Client: The target is Glutaredoxin 1/glutaredoxin 3 from Marinomonas, and the binder is a nanobody, numbered sequentially along the chain.
Target sequence: MAEYILYGDDACLFCRRAREVLDEHQIDFTFIDVLQECISKSALSKIVGHEVYTLPQVFKGDNYLGGYHELQKSFQII
Starting binder sequence: QVQLVETGGGLVQPGGSLKLSCAASGSVSSIVLMGWYRQAPGKQRELVATMIRNVPIFSEDSVKGRFTISRDNAKNTVYLQMNSLKPEDTAVYYCNALRPGRNNERYWGQGTQVTVSS

The two are predicted to dock like this:
Amino acid sequence: MAEYILYGDDACLFCRRAREVLDEHQIDFTFIDVLQECISKSALSKIVGHEVYTLPQVFKGDNYLGGYHELQKSFQII
Amino acid sequence: QVQLVETGGGLVQPGGSLKLSCAASGSVSSIVLMGWYRQAPGKQRELVATMIRNVPIFSEDSVKGRFTISRDNAKNTVYLQMNSLKPEDTAVYYCNALRPGRNNERYWGQGTQVTVSS
């Protein structure tokens, strides 16, 4: 079941990198394009529950993970 | 699979109001958004409003000022309250839902006709 949800823009570099990270780990995800769905920065901040300034914004189920760096760190063993 | 059923369309005079309903059934627990598109004759289907995680999203400010979207999560139903209707709002209104996946699955209802005419 695909529990990862990414809000982003297809032209955004970190949005592409986030999807590549998930693909490398064979994890299914949903990508919601903020331009296609008309999601403003203000609307995305409401979806997240606090003000955000970057793309992507990543969820696992109902759990907010953060942006690209937070996603990338979740797959590192340190 | 997800099935979507729209109700509430009809004929109304300019300035009037209508409330559309869309009930989702089937595998509804995985739906990430539900919303409304519309298609006027000879035009492409266009977004009207979407509800994502209880956050309403509208395609333009003029619709936002006249339309309200709401959701009853217990019934998996989304509503579109349309006020101050204009002839240019005449269209078939389609409910849609997005189900997660690598290539997101978008589901459509059969549509409900809204006609605004004096």
Structures and binding effects alike are inferred here by computation; none has been observed.

Client: The first candidate is V32A+V55H. One change trims a CDR1 side chain and the other puts an imidazole in CDR2. How does it do?

Consultant: It is predicted to bind far more weakly, so the starting design remains the best so far. There, Val32 rests on the target's Ile5, and Val55 sits against Lys46 and Ile47. With both changed, neither position has a reliable modelled contact. Histidine is more polar than valine, which may suit Ile47 poorly, but the pair can't be separated.

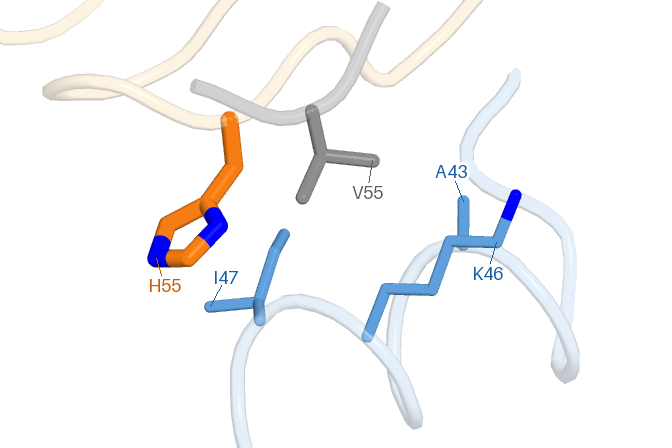
V55H in close-up, with the old side chain in gray, the new one in orange and target residues Ala43, Lys46 and Ile47 in blue. Throughout, dashed lines are the polar contacts of just the one model drawn; the description keeps to bonds found in a majority of the models.

Client: What about R53Y+R102P? Each removes an arginine, one in CDR2 and one in CDR3.

Consultant: This candidate underperforms in silico, and both arginines stay. Arg53 pairs with the target's Asp62, lies against Phe59 and hydrogen-bonds to the backbone of Gly61; Tyr53 only grazes Ile5. Arg102 bridges Asp23 and Asp28, while Pro102 has just slight contact with Asp28 and Phe29. The likely cost is lost positive charge facing acidic residues, though the split between the two is unknown.

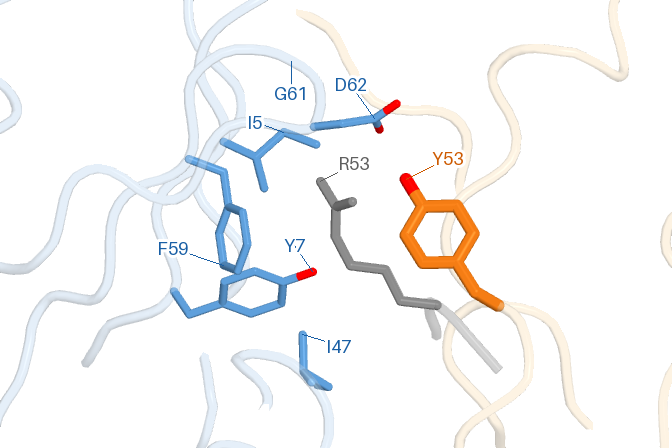
R53Y in close-up, with target residues Ile5, Tyr7, Ile47, Phe59, Gly61 and Asp62.

Client: Then V55Y+S59T, both in CDR2: a large aromatic for a small valine, and one extra methyl group.

Consultant: The model expects weaker binding, so neither change is kept. Tyr55 still reaches Lys46 and Ile47, but more loosely than Val55 does. Position 59 has no lasting contact before or after. Arg53 also loses its contact with Phe59. Tyrosine's bulk may fit this spot less well than compact valine.

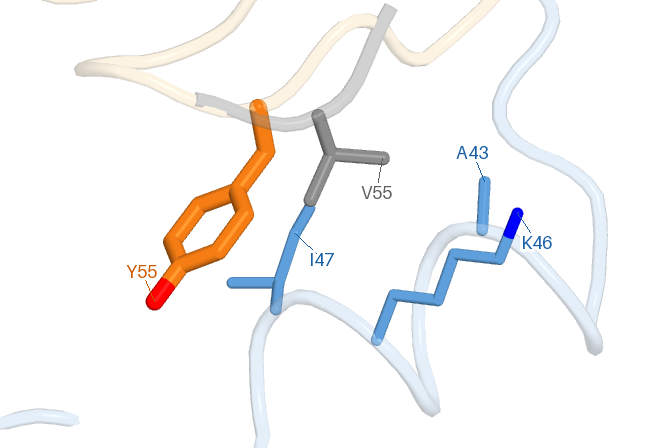
V55Y in close-up, with target residues Ala43, Lys46 and Ile47.

Client: Consider N54G+N104P, which replaces one asparagine in CDR2 and another in CDR3.

Consultant: It outperforms the starting design in silico and becomes the best design so far, carrying both changes forward. The contacts don't clearly say why. Asn104's side chain gives up a hydrogen bond to the backbone of the target's Phe31, and Pro104 lies only lightly against Thr30 and Phe31. Position 54 touches nothing steadily in either version. Elsewhere, Arg53 gains Ile47, Ile57 gains Ala43, and Arg102 gains Phe29 but loses its salt bridge with Asp28. Neither change can be credited alone.

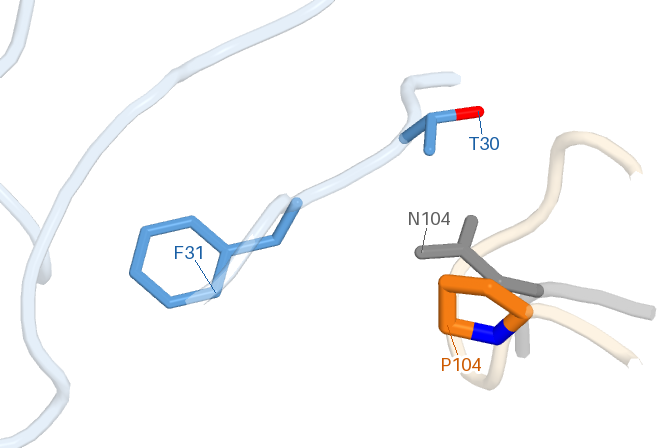
N104P in close-up, with target residues Thr30 and Phe31.

Client: On that design, what does L33I+I52V do? Both swap one aliphatic side chain for another, in CDR1 and CDR2.

Consultant: Predicted binding strengthens again, and both changes are carried forward. Leu33 touches Glu37; Ile33 touches Glu37 and also Ile32. Val52 keeps Tyr7 and Ile47 but gives up Ile39. Arg102 regains its salt bridge with Asp28 and hydrogen-bonds to the backbone of Ile27. Small shifts in aliphatic shape may suit this greasy patch, but the gain belongs to the pair.

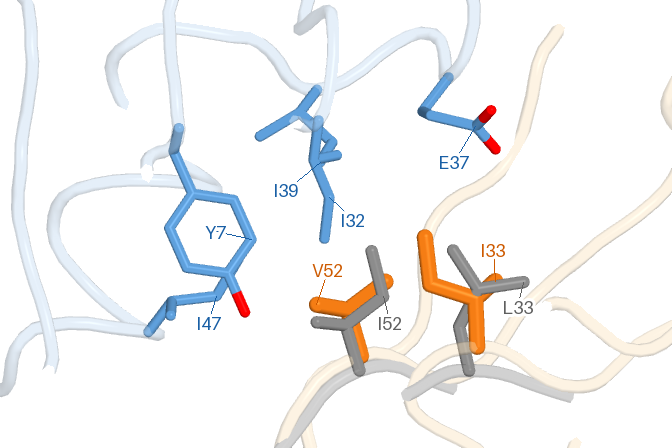
L33I and I52V in close-up, with target residues Tyr7, Ile32, Glu37, Ile39 and Ile47.

Client: Now V52L+V55S, which enlarges one CDR2 side chain and makes another small and polar.

Consultant: This one is predicted to bind far more weakly, so both valines stay. Leu52 holds the same neighbours as Val52, Tyr7 and Ile47. Ser55, however, has no steady contact where Val55 met Lys46 and Ile47, and Arg53 loses Ile47 and Phe59. Serine's small polar side chain offers Ile47 little, a plausible part of the loss, though leucine's share is unknown.

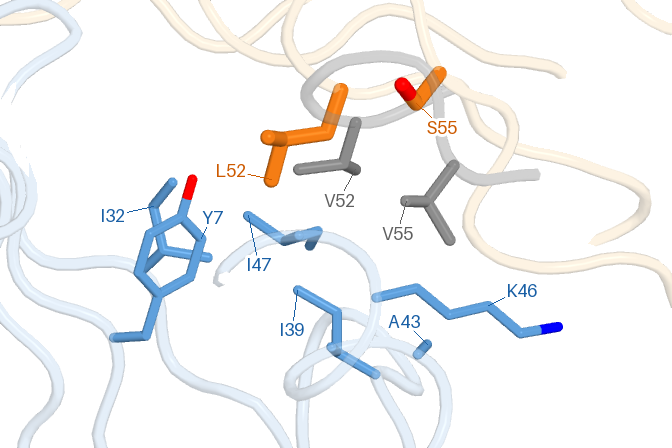
V52L and V55S in close-up, with target residues Tyr7, Ile32, Ile39, Ala43, Lys46 and Ile47.

Client: How does P100M+R106H fare? Both are in CDR3, with a longer, flexible side chain at 100 and a histidine at 106.

Consultant: Predicted binding is about level with the best design so far, which therefore stays as it is. Met100 keeps Pro100's contact with Thr30. His106 makes a hydrogen bond to Glu37 in place of Arg106's salt bridge. Arg102 loses two hydrogen bonds, to the backbones of Ile27 and Phe29. Histidine can still offer Glu37 a polar partner, which may help to explain the small net effect.

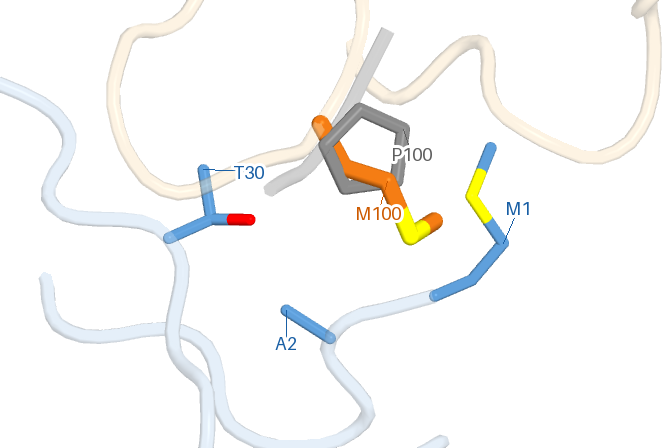
P100M in close-up, with target residues Met1, Ala2 and Thr30.

Client: Try S59L+R102I, a greasy side chain in CDR2 and another in place of the CDR3 arginine.

Consultant: It underperforms by a wide margin in silico, and neither change is kept. Arg102 bridges Asp23 and Asp28, lies on Phe29 and hydrogen-bonds to the backbones of Ile27 and Phe29. Ile102 retains only contact with Asp28. Leu59 gains no steady partner. An uncharged side chain can't answer two acids, which is the likelier source of the loss.

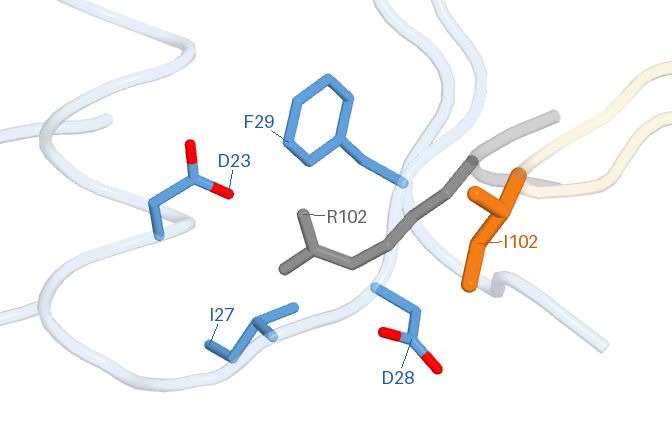
R102I in close-up, with target residues Asp23, Ile27, Asp28 and Phe29.

Client: And V55N+R102K? The lysine at least keeps the positive charge.

Consultant: It is still predicted to bind more weakly, so Val55 and Arg102 remain. Lys102 holds Asp23 and Phe29 but loses the salt bridge with Asp28 and the hydrogen bond to Ile27's backbone. Asn55 keeps Ile47 but not Lys46. Lysine seems to cover less of this acidic site than arginine, and polar asparagine may add to the cost.

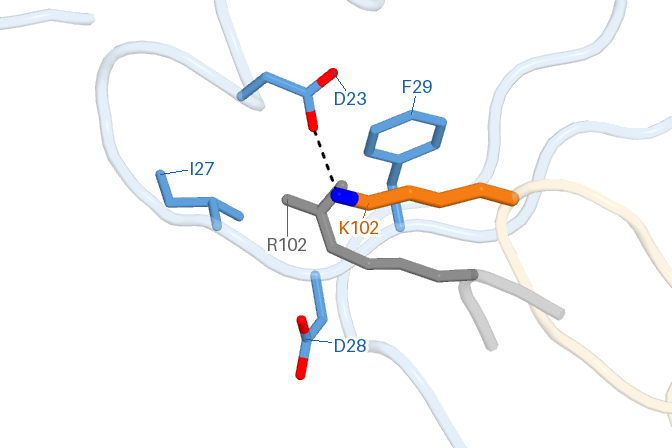
R102K, tried alongside V55N, with target residues Asp23, Ile27, Asp28 and Phe29.

Client: Next, I57T+P100V: a more polar side chain in CDR2 and a branched aliphatic one in CDR3.

Consultant: The candidate falls short of the best design so far in predicted binding. Ile57 touches Cys38 and Ile39, whereas Thr57 moves to Ala43 and Ile47. Val100 keeps Thr30 and adds Glu3 and Ile5, so more contacts here don't bring a better result. Arg102 loses its contacts with Phe29. Threonine's polarity may be a poor match for the greasy surface, but the changes came together.

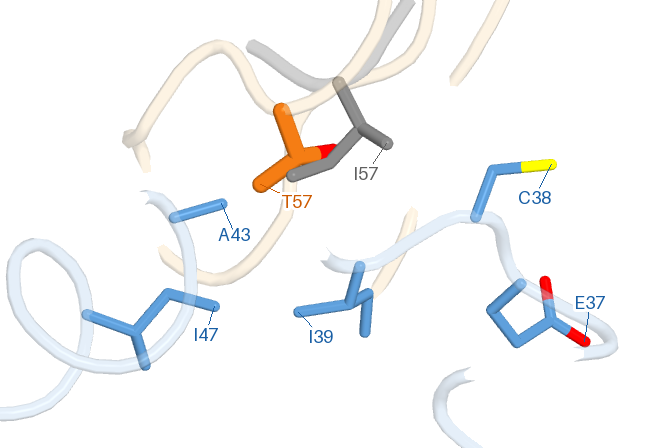
I57T in close-up, with target residues Glu37, Cys38, Ile39, Ala43 and Ile47.

Client: What if both CDR3 arginines are softened, as R102K+R106H?

Consultant: Binding is predicted to weaken, and both arginines stay. Lys102 again keeps Asp23 and Phe29 but loses Asp28 and the backbone of Ile27. His106 again hydrogen-bonds to Glu37 without the salt bridge. Since R106H came out about level when paired with P100M, the lysine is the more likely culprit, though no candidate tests it alone.

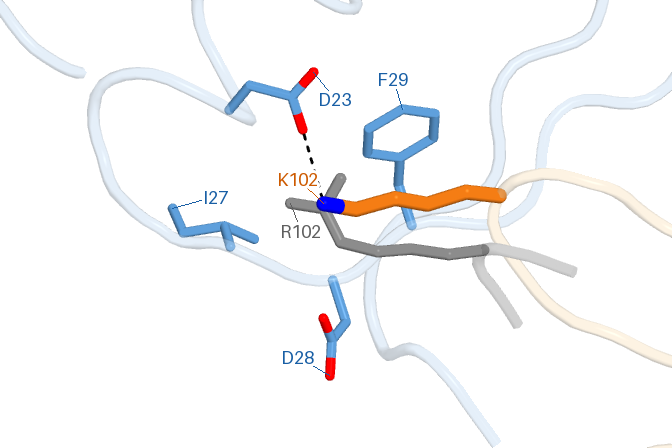
R102K, tried alongside R106H, with target residues Asp23, Ile27, Asp28 and Phe29.

Client: Then I57F+R102E, an aromatic in CDR2 and a reversed charge in CDR3.

Consultant: This is predicted to bind far more weakly, and it is set aside. Glu102 sits near Asp28 with the same negative charge, and the salt bridges to Asp23 and Asp28 are gone. Phe57 leaves Cys38 and Ile39 for Ala43 and Ile47. Repulsion between like charges probably accounts for much of the loss, with phenylalanine's part unclear.

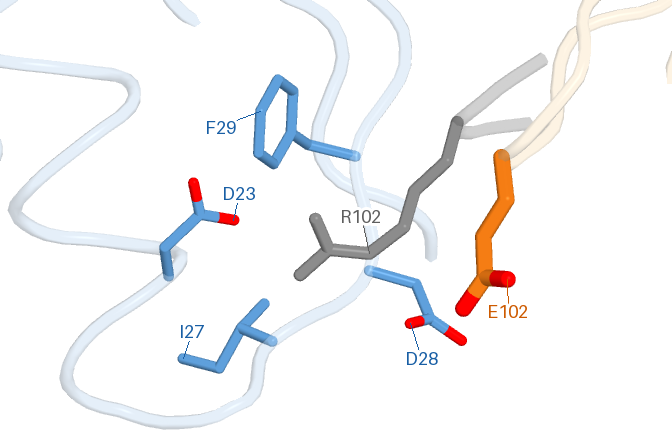
R102E in close-up, with target residues Asp23, Ile27, Asp28 and Phe29.

Client: Here is a single change, I33K in CDR1, close to the target's Glu37.

Consultant: It underperforms in silico, so Ile33 is retained. Lys33 does form a salt bridge with Glu37, but it gives up Ile32. Arg102 also loses Asp28 and the backbone of Ile27, and Ile57 loses Cys38. One new charge pair apparently doesn't repay the lost greasy contact and the changes elsewhere.

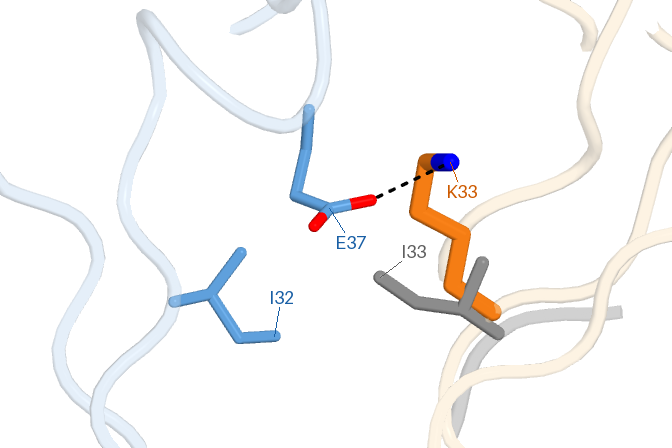
I33K in close-up, with target residues Ile32 and Glu37.

Client: How about V32Y+R53L, adding an aromatic in CDR1 and removing the CDR2 arginine's charge?

Consultant: The prediction is much weaker binding, and neither change is adopted. In the best design so far, Arg53 pairs with Asp62, hydrogen-bonds to Tyr7 and the backbone of Gly61, and lies against Ile47 and Phe59. Leu53 only skims Ile5, Tyr7 and Ile32. Tyr32 trades Ile5 for Met1 and Thr30. Leucine can't replace arginine's charge, though the tyrosine may also contribute.

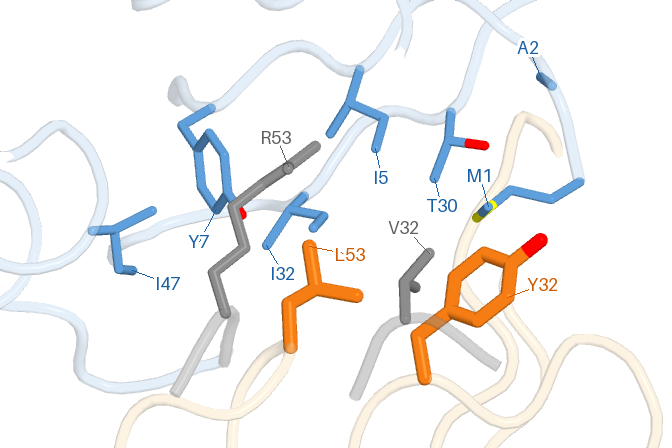
V32Y and R53L in close-up, with target residues Met1, Ala2, Ile5, Tyr7, Thr30, Ile32 and Ile47.

Client: Would an aromatic serve better at 53, in R53F+F58I?

Consultant: No, this candidate too is predicted to bind far more weakly. Phe53 finds a new greasy setting against Met1, Ile5 and Ile32, but all of Arg53's listed contacts go, including Asp62. Position 58 has no steady contact either way. The missing charge is again the simplest explanation, and the arginine stays.

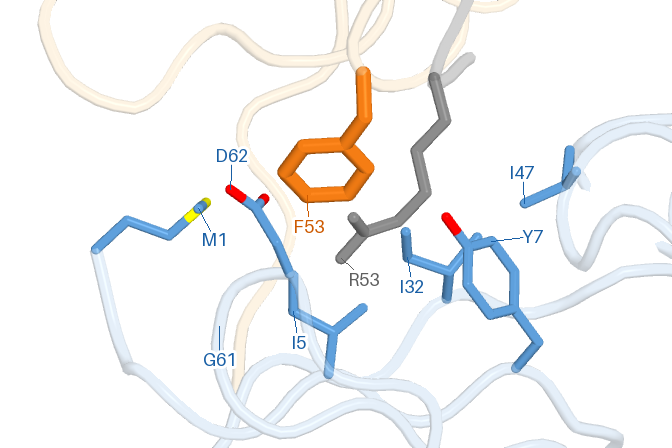
R53F in close-up, with target residues Met1, Ile5, Tyr7, Ile32, Ile47, Gly61 and Asp62.

Client: Take R53I by itself, then, with nothing else altered.

Consultant: Predicted binding drops sharply, and this time one change carries the whole effect. Ile53 rests on Ile5 and Ile32 but has none of Arg53's polar contacts. Val55 also loses Lys46, and Gly101 loses its backbone hydrogen bond to Thr30. Greasy contact evidently doesn't make up for the lost charge and polarity, so Arg53 is kept.

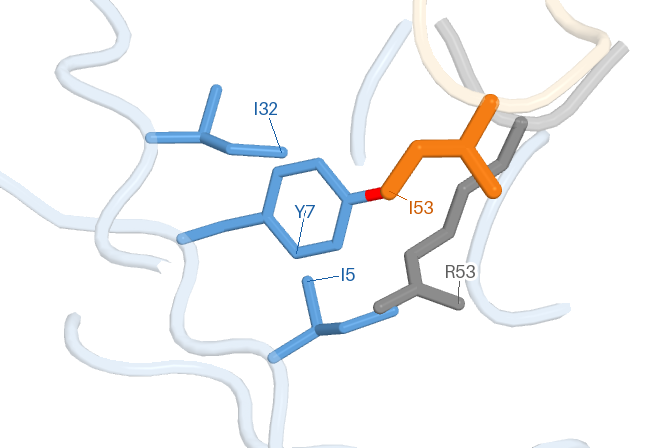
R53I, with the old binder laid onto the new pose and target residues Ile5, Tyr7 and Ile32.

Client: And R53G+R102K, which strips one arginine to glycine and makes the other a lysine?

Consultant: It does far worse than the best design so far in silico. Gly53 has no side chain to reach the target and no steady contact. Lys102 once more holds Asp23 and Phe29 without Asp28 or Ile27's backbone. Both changes plausibly hurt, in proportions the pair can't reveal, and both arginines remain.

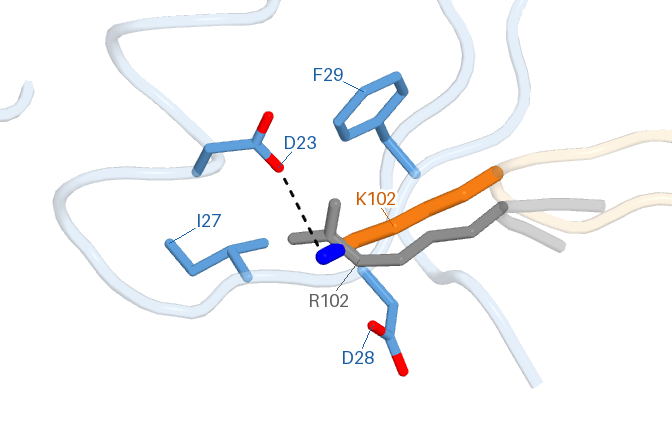
R102K, tried alongside R53G, with target residues Asp23, Ile27, Asp28 and Phe29.

Client: Consider I33V+R53N: a slightly shorter aliphatic in CDR1, and a polar but uncharged side chain in CDR2.

Consultant: Much weaker binding is predicted, so Ile33 and Arg53 stay. Asn53 makes only slight contact with Tyr7 and Ile47, and the salt bridge with Asp62 is lost. Val33 still approaches Ile32 and Glu37, but loosely. Polarity without charge seems insufficient at 53, while the smaller valine may cost something too.

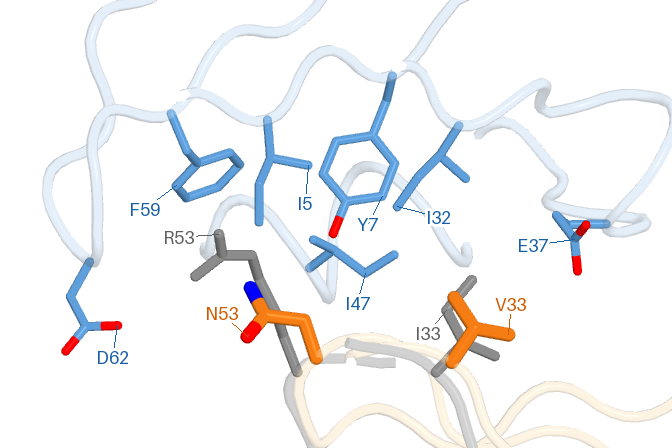
I33V and R53N in close-up, with target residues Ile5, Tyr7, Ile32, Glu37, Ile47, Phe59 and Asp62.

Client: What does P100A do on its own in CDR3?

Consultant: It is predicted to bind more tightly and becomes the new best, with Ala100 carried forward. Alanine keeps proline's contact with Thr30, while Arg102 loses its hydrogen bond to the backbone of Ile27. The contacts therefore don't explain the gain, but it does belong to this one change.

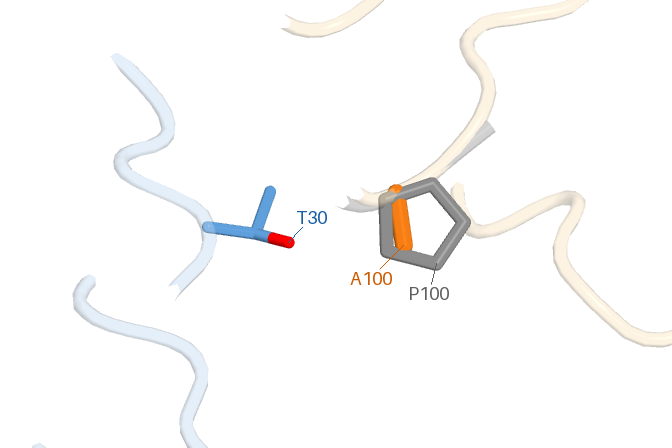
P100A in close-up, with target residue Thr30.

Client: Which design is the overall best, and what does it contain?

Consultant: It is the design with L33I, I52V, N54G, P100A and N104P, and it is predicted to bind far more tightly than the starting one.
Final binder sequence: QVQLVETGGGLVQPGGSLKLSCAASGSVSSIVIMGWYRQAPGKQRELVATMVRGVPIFSEDSVKGRFTISRDNAKNTVYLQMNSLKPEDTAVYYCNALRAGRNPERYWGQGTQVTVSS

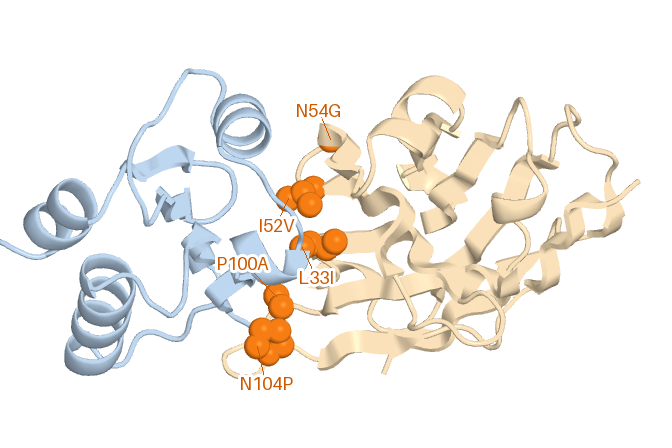
The whole final complex, with the target in pale blue, the binder in pale orange and the side chains that differ from the start as orange spheres.

Client: So what does this target want from a binder?

Consultant: The predictions favor two arginines above all. Arg53 serves Asp62, Tyr7, Phe59 and the backbone of Gly61; every replacement tried lacks its charge and does worse, and R53I shows this alone. Arg102 faces Asp23 and Asp28. Lysine there falls short in three pairings, and neutral or acidic side chains also lose, though never tested singly.

Between these charges, the predictions favor compact, greasy side chains: Ile33 by Ile32 and Glu37, Val52 by Tyr7 and Ile47, Val55 by Lys46 and Ile47, and Ile57 by Cys38. Lysine at 33 loses on its own. Polar or bulky substitutes at 55 and 57 lose too, but always in company. At 100, small alanine is favored beside Thr30. At 106, arginine pairs with Glu37, and histidine may be tolerated.

What to avoid, then, is giving up positive charge at 53 or 102, placing an acid near Asp28, or trading the greasy CDR2 contacts for polar ones. The benefit of Gly54 with Pro104 is predicted only for the pair, and its cause remains open.